Side-chain choices in a minibinder against a proline-rich signal peptide protein

A proline near the start of a short helix offers its ring to the binder, surrounded by leucine, isoleucine, phenylalanine and further prolines, with glutamates on a nearby helix. This site belongs to our target, a proline-rich signal peptide protein from Gammaproteobacteria. All structures and outcomes here are computed predictions, untested by experiment.

Target sequence: MLWLLSAACVLFSVSAHAEFFIKHANTFLKNDVYHLNAQLNNKLTPEVIEALNSGVAITLELAIDVRRVRSFWWDNQIASLRQRYQLRYYPLNQQYVVLYLNTGIQETFLTLNAALSSLGNLKDFPLLDKTLIQEENHYQVYLQLRLDIEALPAPLRPIAYFSSGWLLDSEWFICDLTP

Starting minibinder, 74 residues: SPPPSTEPLSPEDRAGFVVAVRMYLKYEAKGDDEDAPLMALLAEVMAEYKAENVHYAQLAAETRAKVEAELRAQ

Co-folded model of the target and the binder:
């Protein structure tokens, strides 16, 4: 009986080996601009890694929403930012490339782990001007990392919507907006 | 029904289709009944693409040969 329950618990945790989540995040105020630090867990599944190594471009999106918290009303969204990252493998060079789609900047890495570590480390990211913030109000930052299935090649899209190996959306992570 | 297109495949569509075929072959070799719904979806997608463009059937055959050669080399 207990052994069967333990086996069921193991089955529930199988998908946790390749999981997107935000490890931690904090904000700080510098030069009248709020900045965000965040550490992302962006571990890919074997299916996604195999596709990447076969030349399929993988697009990740970090959603960053800033909301004013209200006790008796729905939260008011102050800002909504989307950071998009395209990861490719080039077999002739044996290199991974991260293209930061918002800026067009590229970085090249010898290993997948190095590429994912760089992508997953937001440091001093400019978030919003402090003039959008009233000191008496409470604000929160919402973060979510996801794999963008619509950016996949067309033959893969139907499969990706129904395969747990491709549904890599993180839970929303919430932290306070503080100086 | 119209005959399949002969237009060359884009690199993106080639890579995506190759991955779909490799997924199918992986589950076929594994043989677990729990994968049957996903295998049926893969087979349906592969068939739809083969019907649209002649290059997909050839690409599927080439991919199967490569996977089989990889397995023999292990």
């Amino acid at each position: 009986m207990l052994w069967l329950l333990s086996a069921a618990c193991v089955l529930f945790s199988v998908s946790a080996h390749a999981e997107f989540f935000i490890k931690h995040a904090n904000t700080f105020l510098k030069n009248d601009v709020y900045h965000l630090n965040a550490q992302l867990n962006n571990k890919l599944t074997p299916e996604v890694i195999e596709a990447l190594n076969s030349g399929v471009a993988i697009t990740l999106e970090l959603a960053i929403d800033v909301r004013r918290v209200r006790s008796f009303w729905w939260d008011n969204q102050i800002a909504s930012l989307r950071q998009r990252y395209q990861l490719r493998y080039y077999p002739l060079n044996q290199q991974y490339v991260v293209l930061y789609l918002n800026t067009g900047i590229q970085e090249t890495f010898l290993t997948l782990n190095a590429a994912l570590s760089s992508l997953g480390n937001l440091k001093d990211f400019p978030l919003l001007d402090k003039t959008l913030i009233q000191e008496e109000n409470h604000y929160q930052v919402y973060l979510q990392l996801r794999l963008d299935i619509e950016a996949l090649p067309a033959p893969l899209r139907p499969i990706a919507y129904f395969s747990s190996g491709w549904l890599l959306d993180s839970e929303w992570f919430i932290c306070d907006l503080t100086p | 029904s119209p005959p399949p297109s002969t237009e060359p495949l884009s690199p993106e569509d080639r890579a995506g289709f190759v991955v779909a075929v490799r997924m199918y072959l992986k589950y076929e070799a594994k043989g677990d009944d729990e994968d049957a719904p996903l295998m049926a979806l893969l087979a349906e997608v592969m068939a739809e693409y083969k019907a649209e463009n002649v290059h997909y059937a050839q690409l599927a055959a080439e991919t199967r040969a490569k996977v089989e050669a990889e397995l023999r080399a292990q």

On the binder's first helix, Phe17 rests on target Pro155, Val19 on target Ala51 and Leu156, and Met23 on target Ile159. Binder Arg22 forms a salt bridge with target Glu50, and binder Tyr27 a hydrogen bond with target Glu47. From the binder's second helix, Leu41, Leu42, Val45 and Tyr49 cover the target's Pro155, Pro158, Ile159 and Phe162. Mutations are always in the binder, and each design is built on and compared with the baseline, the best design so far.

1. What happens when A20W puts tryptophan on the first helix? Prediction: The effect is strongly negative. Binder Ala20 only grazes target Leu156 and Ile159, and with Trp20 the binder can no longer be placed reliably. A light contact need not mean spare room, and the indole ring probably does not fit.

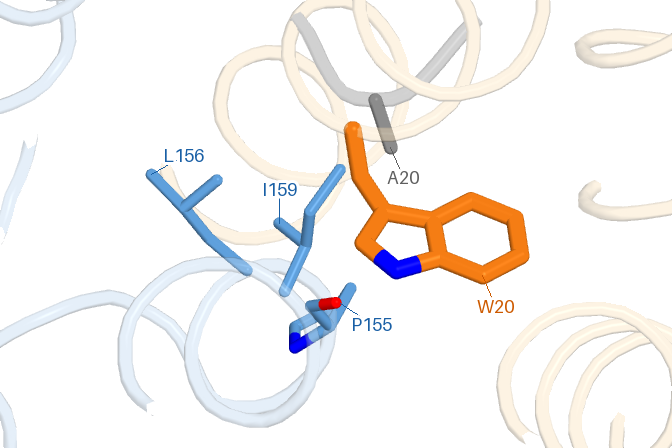
A20W beside target Pro155, Leu156 and Ile159, with the old side chain gray, the new one orange and target residues blue. Only one of the repeated predictions is pictured each time, with dashes for its possible hydrogen bonds; the text follows the consensus of the predictions, so the two can differ.

2. How does R22Q+L41V fare? Prediction: It underperforms in silico. Binder Arg22 pairs with target Glu50, whereas neutral Gln22 merely brushes target Ser54. On the second helix, Val41 still meets target Phe162, as leucine does. The lost charge pair is a plausible cause, but the mutations are not tested separately.

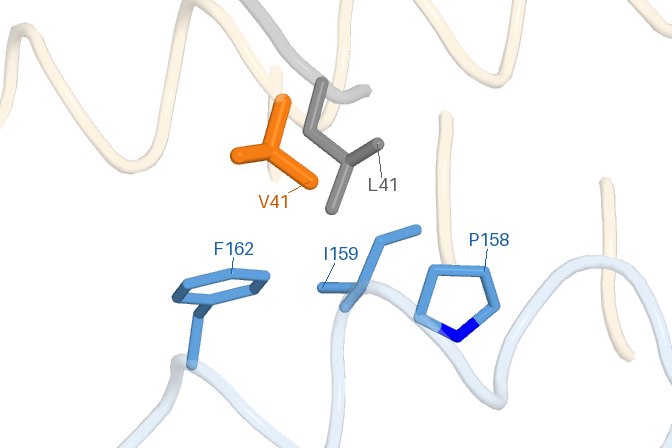
L41V with target Pro158, Ile159 and Phe162.

3. What about F17H+L42F, which alters the first and second helices together? Prediction: This design is inferior by the score. Binder His17 keeps little of phenylalanine's contact with target Pro155. Binder Phe42 stays against target Ile159, and binder Ala15 gains contact with target Gly55. The smaller, more polar histidine may cover the proline poorly, or Phe42 may be too bulky.

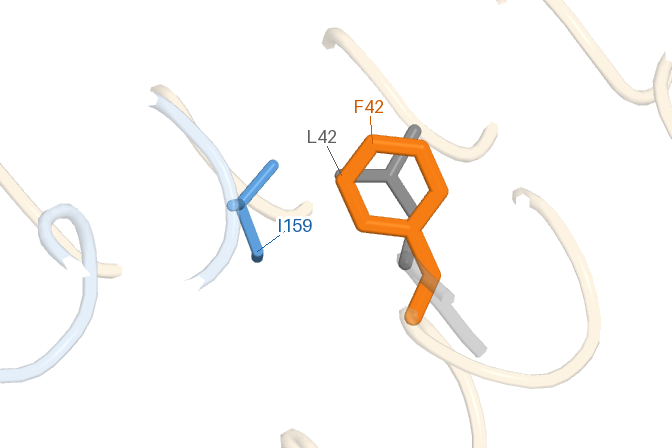
L42F with target Ile159.

4. What should we expect from S10D+V45I? Prediction: It outperforms the start in silico, and both mutations enter the baseline. Binder position 10, in a loop, makes no lasting target contact as either serine or aspartate. On the second helix, Ile45 keeps valine's contacts with target Pro158 and Ile159 and also reaches Pro155. Binder Leu38 and Leu41 now meet target Ile159, although binder Tyr49 loses its hydrogen bond to the backbone of target Ala154. Fuller nonpolar packing is the likely benefit, but Asp10 may contribute.

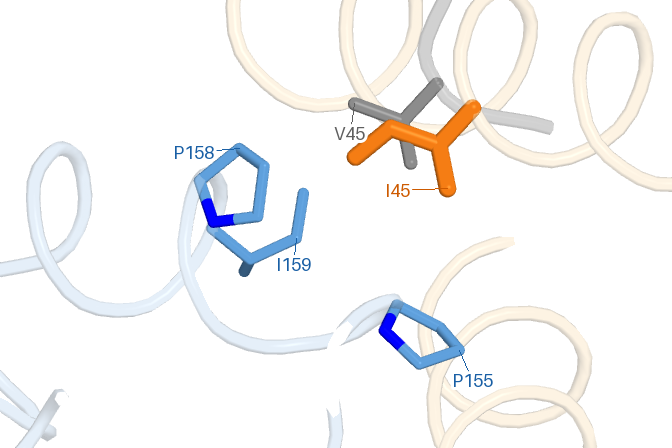
V45I with target Pro155, Pro158 and Ile159.

5. What do the leucines of E12L+A15L do on the first helix? Prediction: Together they are predicted to be harmless but no help, so the baseline stays. Binder position 12 trades a salt bridge with target Arg88 for packing against target Pro153. Binder Leu15 settles onto target Gly55 and Val56, which alanine only skims. The added nonpolar contact may offset the lost charge pair.

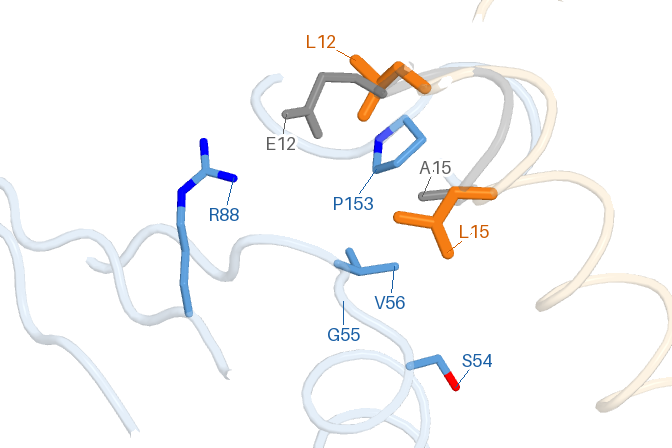
E12L+A15L with target Ser54, Gly55, Val56, Arg88 and Pro153.

6. How does the site respond to G16T+I45T? Prediction: The effect is negative. On the first helix, Gly16 lightly touches target Val56, Pro153, Pro155 and Leu156, and Thr16 sits more firmly against all but Val56. Binder Ala15 also gains target Gly55. Binder Thr45, however, retains only a faint touch on target Pro155, suggesting that a small polar side chain is a poor substitute for isoleucine here.

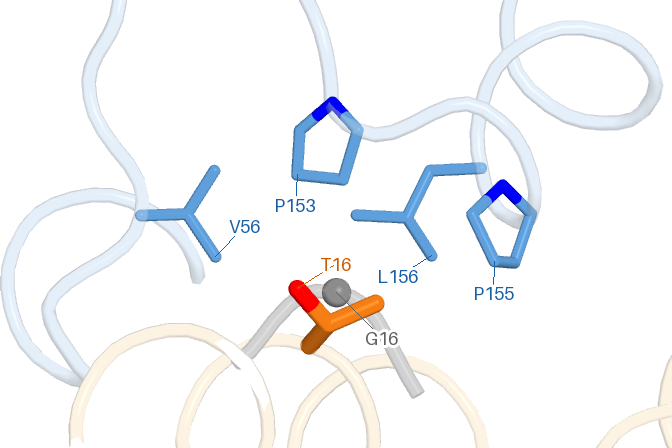
G16T with target Val56, Pro153, Pro155 and Leu156.

7. And with alanine at position 16, in G16A+I45T? Prediction: This also underperforms in silico. Binder Ala16 lies against target Pro153, Pro155 and Leu156, and binder Glu12 gains target Pro153. Binder Thr45 keeps target Ile159 but loses the prolines, while binder Leu38 leaves Ile159. As the mutation shared with the previous design, I45T is the natural suspect, though it is never tested alone.

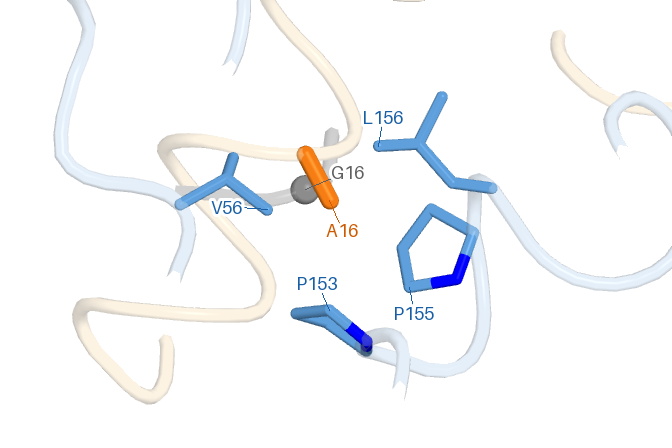
G16A with target Val56, Pro153, Pro155 and Leu156.

8. What follows from Y27L, farther along the first helix? Prediction: The effect is about neutral, and the baseline is kept. Binder Tyr27 hydrogen-bonds to target Glu47, while Leu27 has no persistent contact with the target. The bond apparently adds little, perhaps because water can satisfy the glutamate equally well.

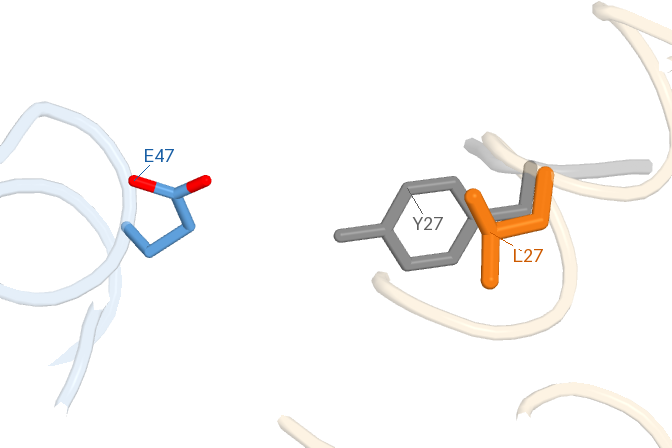
Y27L with target Glu47.

9. Where does V19H+Y49L land? Prediction: It is far inferior by the score. In the baseline, binder Val19 nestles among target Ala51, Val56 and Leu156, and binder Tyr49 lies on target Pro155. The variant has no dependable bound arrangement, so its contacts cannot be read. A larger, polar histidine plausibly disrupts the nonpolar cluster, though losing the tyrosine ring may also matter.

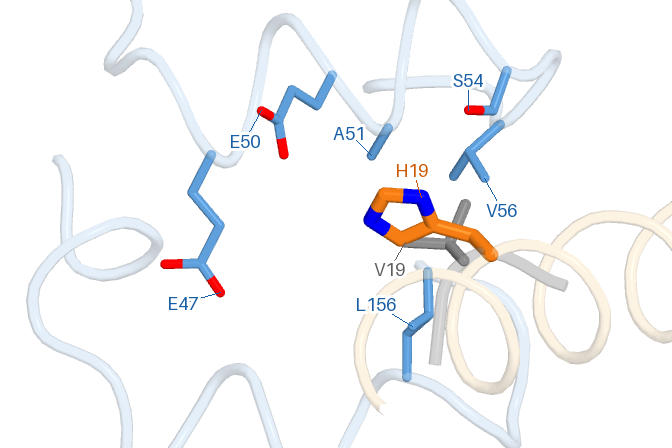
V19H with target Glu47, Glu50, Ala51, Ser54, Val56 and Leu156.

10. What does G16T+Y49M bring? Prediction: It performs about level in silico and is not carried forward. Binder Thr16 again meets target Pro153, Pro155 and Leu156, and binder Met49 takes over tyrosine's contact with Pro155. Binder Glu12 exchanges its bridge to target Arg88 for contact with Pro153, binder Ala15 gains target Gly55, and binder Ile45 loses target Pro158. Threonine is thus tolerated at position 16 in this setting, which strengthens the case against I45T.

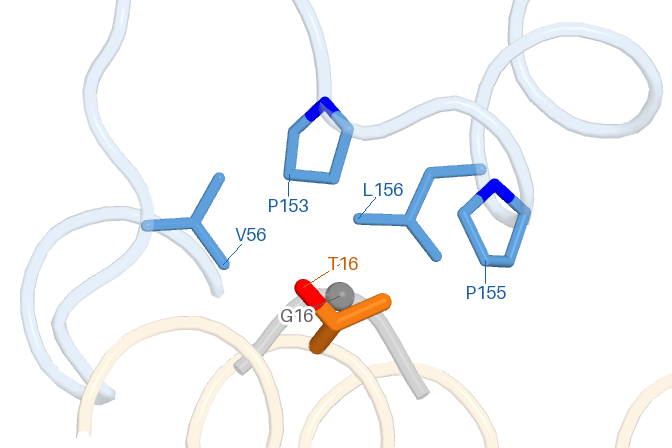
G16T with target Val56, Pro153, Pro155 and Leu156.

11. How does the small polar side chain of Y27N compare? Prediction: It is predicted to be harmless, with no gain to change the baseline. Binder Asn27 gives up the hydrogen bond to target Glu47 and finds no steady partner, and binder Leu38 slips off target Ile159. With leucine and asparagine both accepted, position 27 looks permissive.

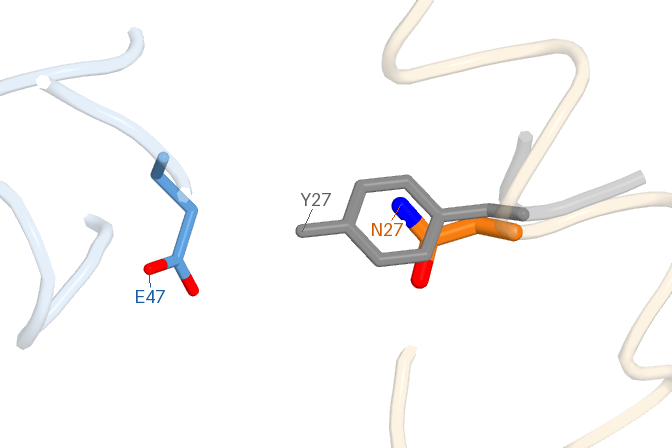
Y27N with target Glu47.

12. What is the result of E12Y+M23R on the first helix? Prediction: The pair is predicted to be very harmful. It removes binder Glu12, the partner of target Arg88, and binder Met23, which leans on target Ile159, and no trustworthy complex emerges. Burying arginine's charge beside a hydrocarbon side chain could be costly, as could losing the salt bridge.

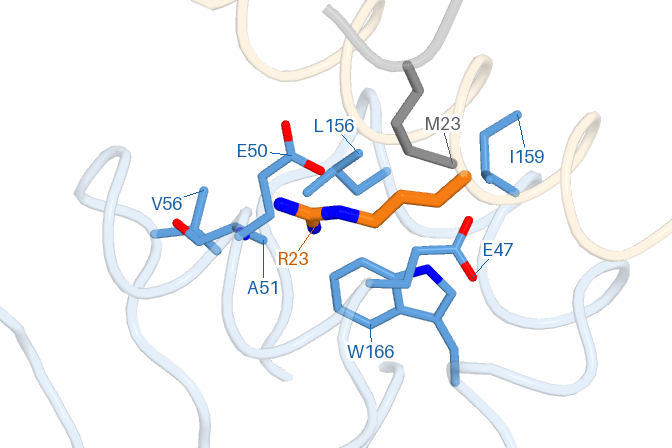
M23R, with the variant laid onto the baseline's pose, beside target Glu47, Glu50, Ala51, Val56, Leu156, Ile159 and Trp166.

13. What does G16N do by itself? Prediction: Its effect is strongly negative. Binder Asn16 presses on target Pro153 alone, where glycine lightly spans Val56, Pro153, Pro155 and Leu156. Binder Leu41 and Ile45 both lose target Ile159. Since alanine and threonine can pack here, the trouble probably lies in the longer, polar amide, which may shift the binder on this nonpolar surface.

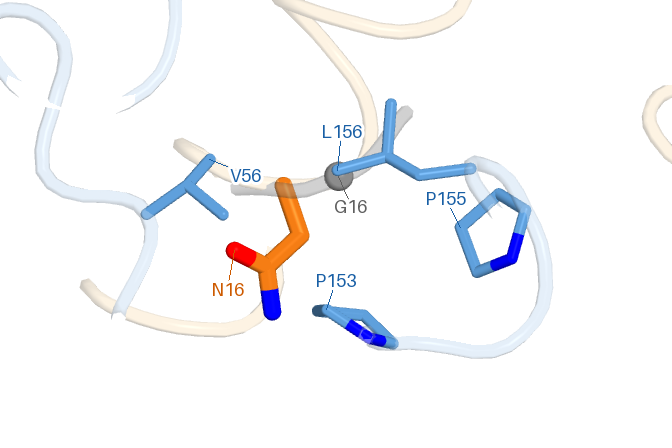
G16N with target Val56, Pro153, Pro155 and Leu156.

14. What happens with E12L alone? Prediction: It underperforms by a wide margin in silico. The salt bridge to target Arg88 disappears, and binder Leu12 only brushes target Arg88 and Pro153. Design 5 differs solely by A15L and holds level, so Leu15 appears to compensate, presumably through its packing. Design 10 also loses the bridge without penalty while gaining contacts elsewhere.

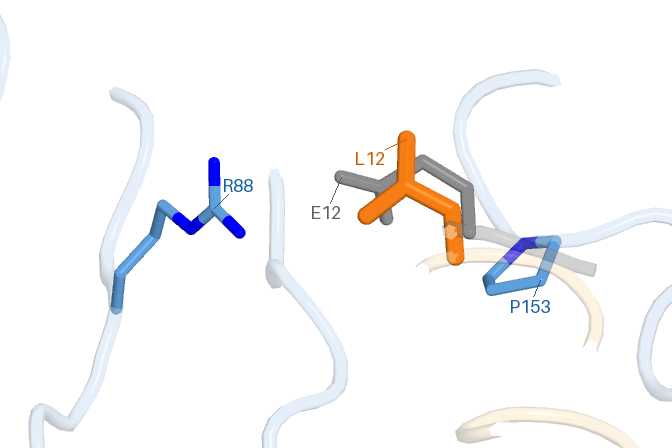
E12L with target Arg88 and Pro153.

15. What comes of moving a side-chain branch on the second helix, with L42I? Prediction: The mutation is predicted to be helpful and joins the baseline. Binder Ile42 sits against target Ile159 just as leucine does, while binder Leu38 and Leu41 lose their contact with it. Isoleucine's shape may fit better, but the contacts do not explain the gain.

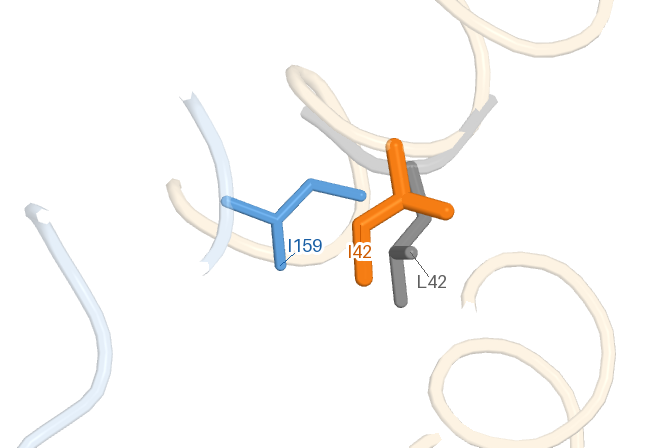
L42I with target Ile159.

The best design overall is S10D+L42I+V45I, which is far superior to the start by the score and has a confidently predicted interface.

Final sequence: SPPPSTEPLDPEDRAGFVVAVRMYLKYEAKGDDEDAPLMALIAEIMAEYKAENVHYAQLAAETRAKVEAELRAQ

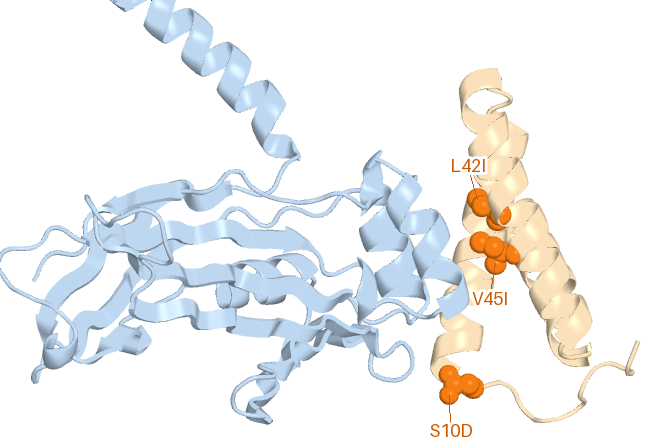
The whole final complex, with the target pale blue, the binder pale orange and the side chains of S10D+L42I+V45I as orange spheres.

What, then, does this target want from a binder? The predictions favor close nonpolar cover of its Pro155, Leu156, Pro158 and Ile159. On the binder's second helix, that means isoleucine at position 42 and probably at 45, where it is tested only alongside Asp10, with Leu41 reaching target Phe162. On the first helix, they favor keeping aromatic Phe17, compact Val19 and nonpolar Met23, although that evidence comes from paired mutations. Binder positions 16 and 20 are best kept small.

Around this core, the predictions favor complementary charges: binder Glu12 opposite target Arg88, unless added packing compensates, and probably binder Arg22 opposite target Glu50. Binder position 27 accepts varied side chains, and position 49 accepts methionine alongside Thr16. The clearest choices to avoid in the binder are tryptophan at 20, asparagine at 16 and an uncompensated leucine at 12, followed with less certainty by polar or charged side chains at 17, 19, 23 and 45.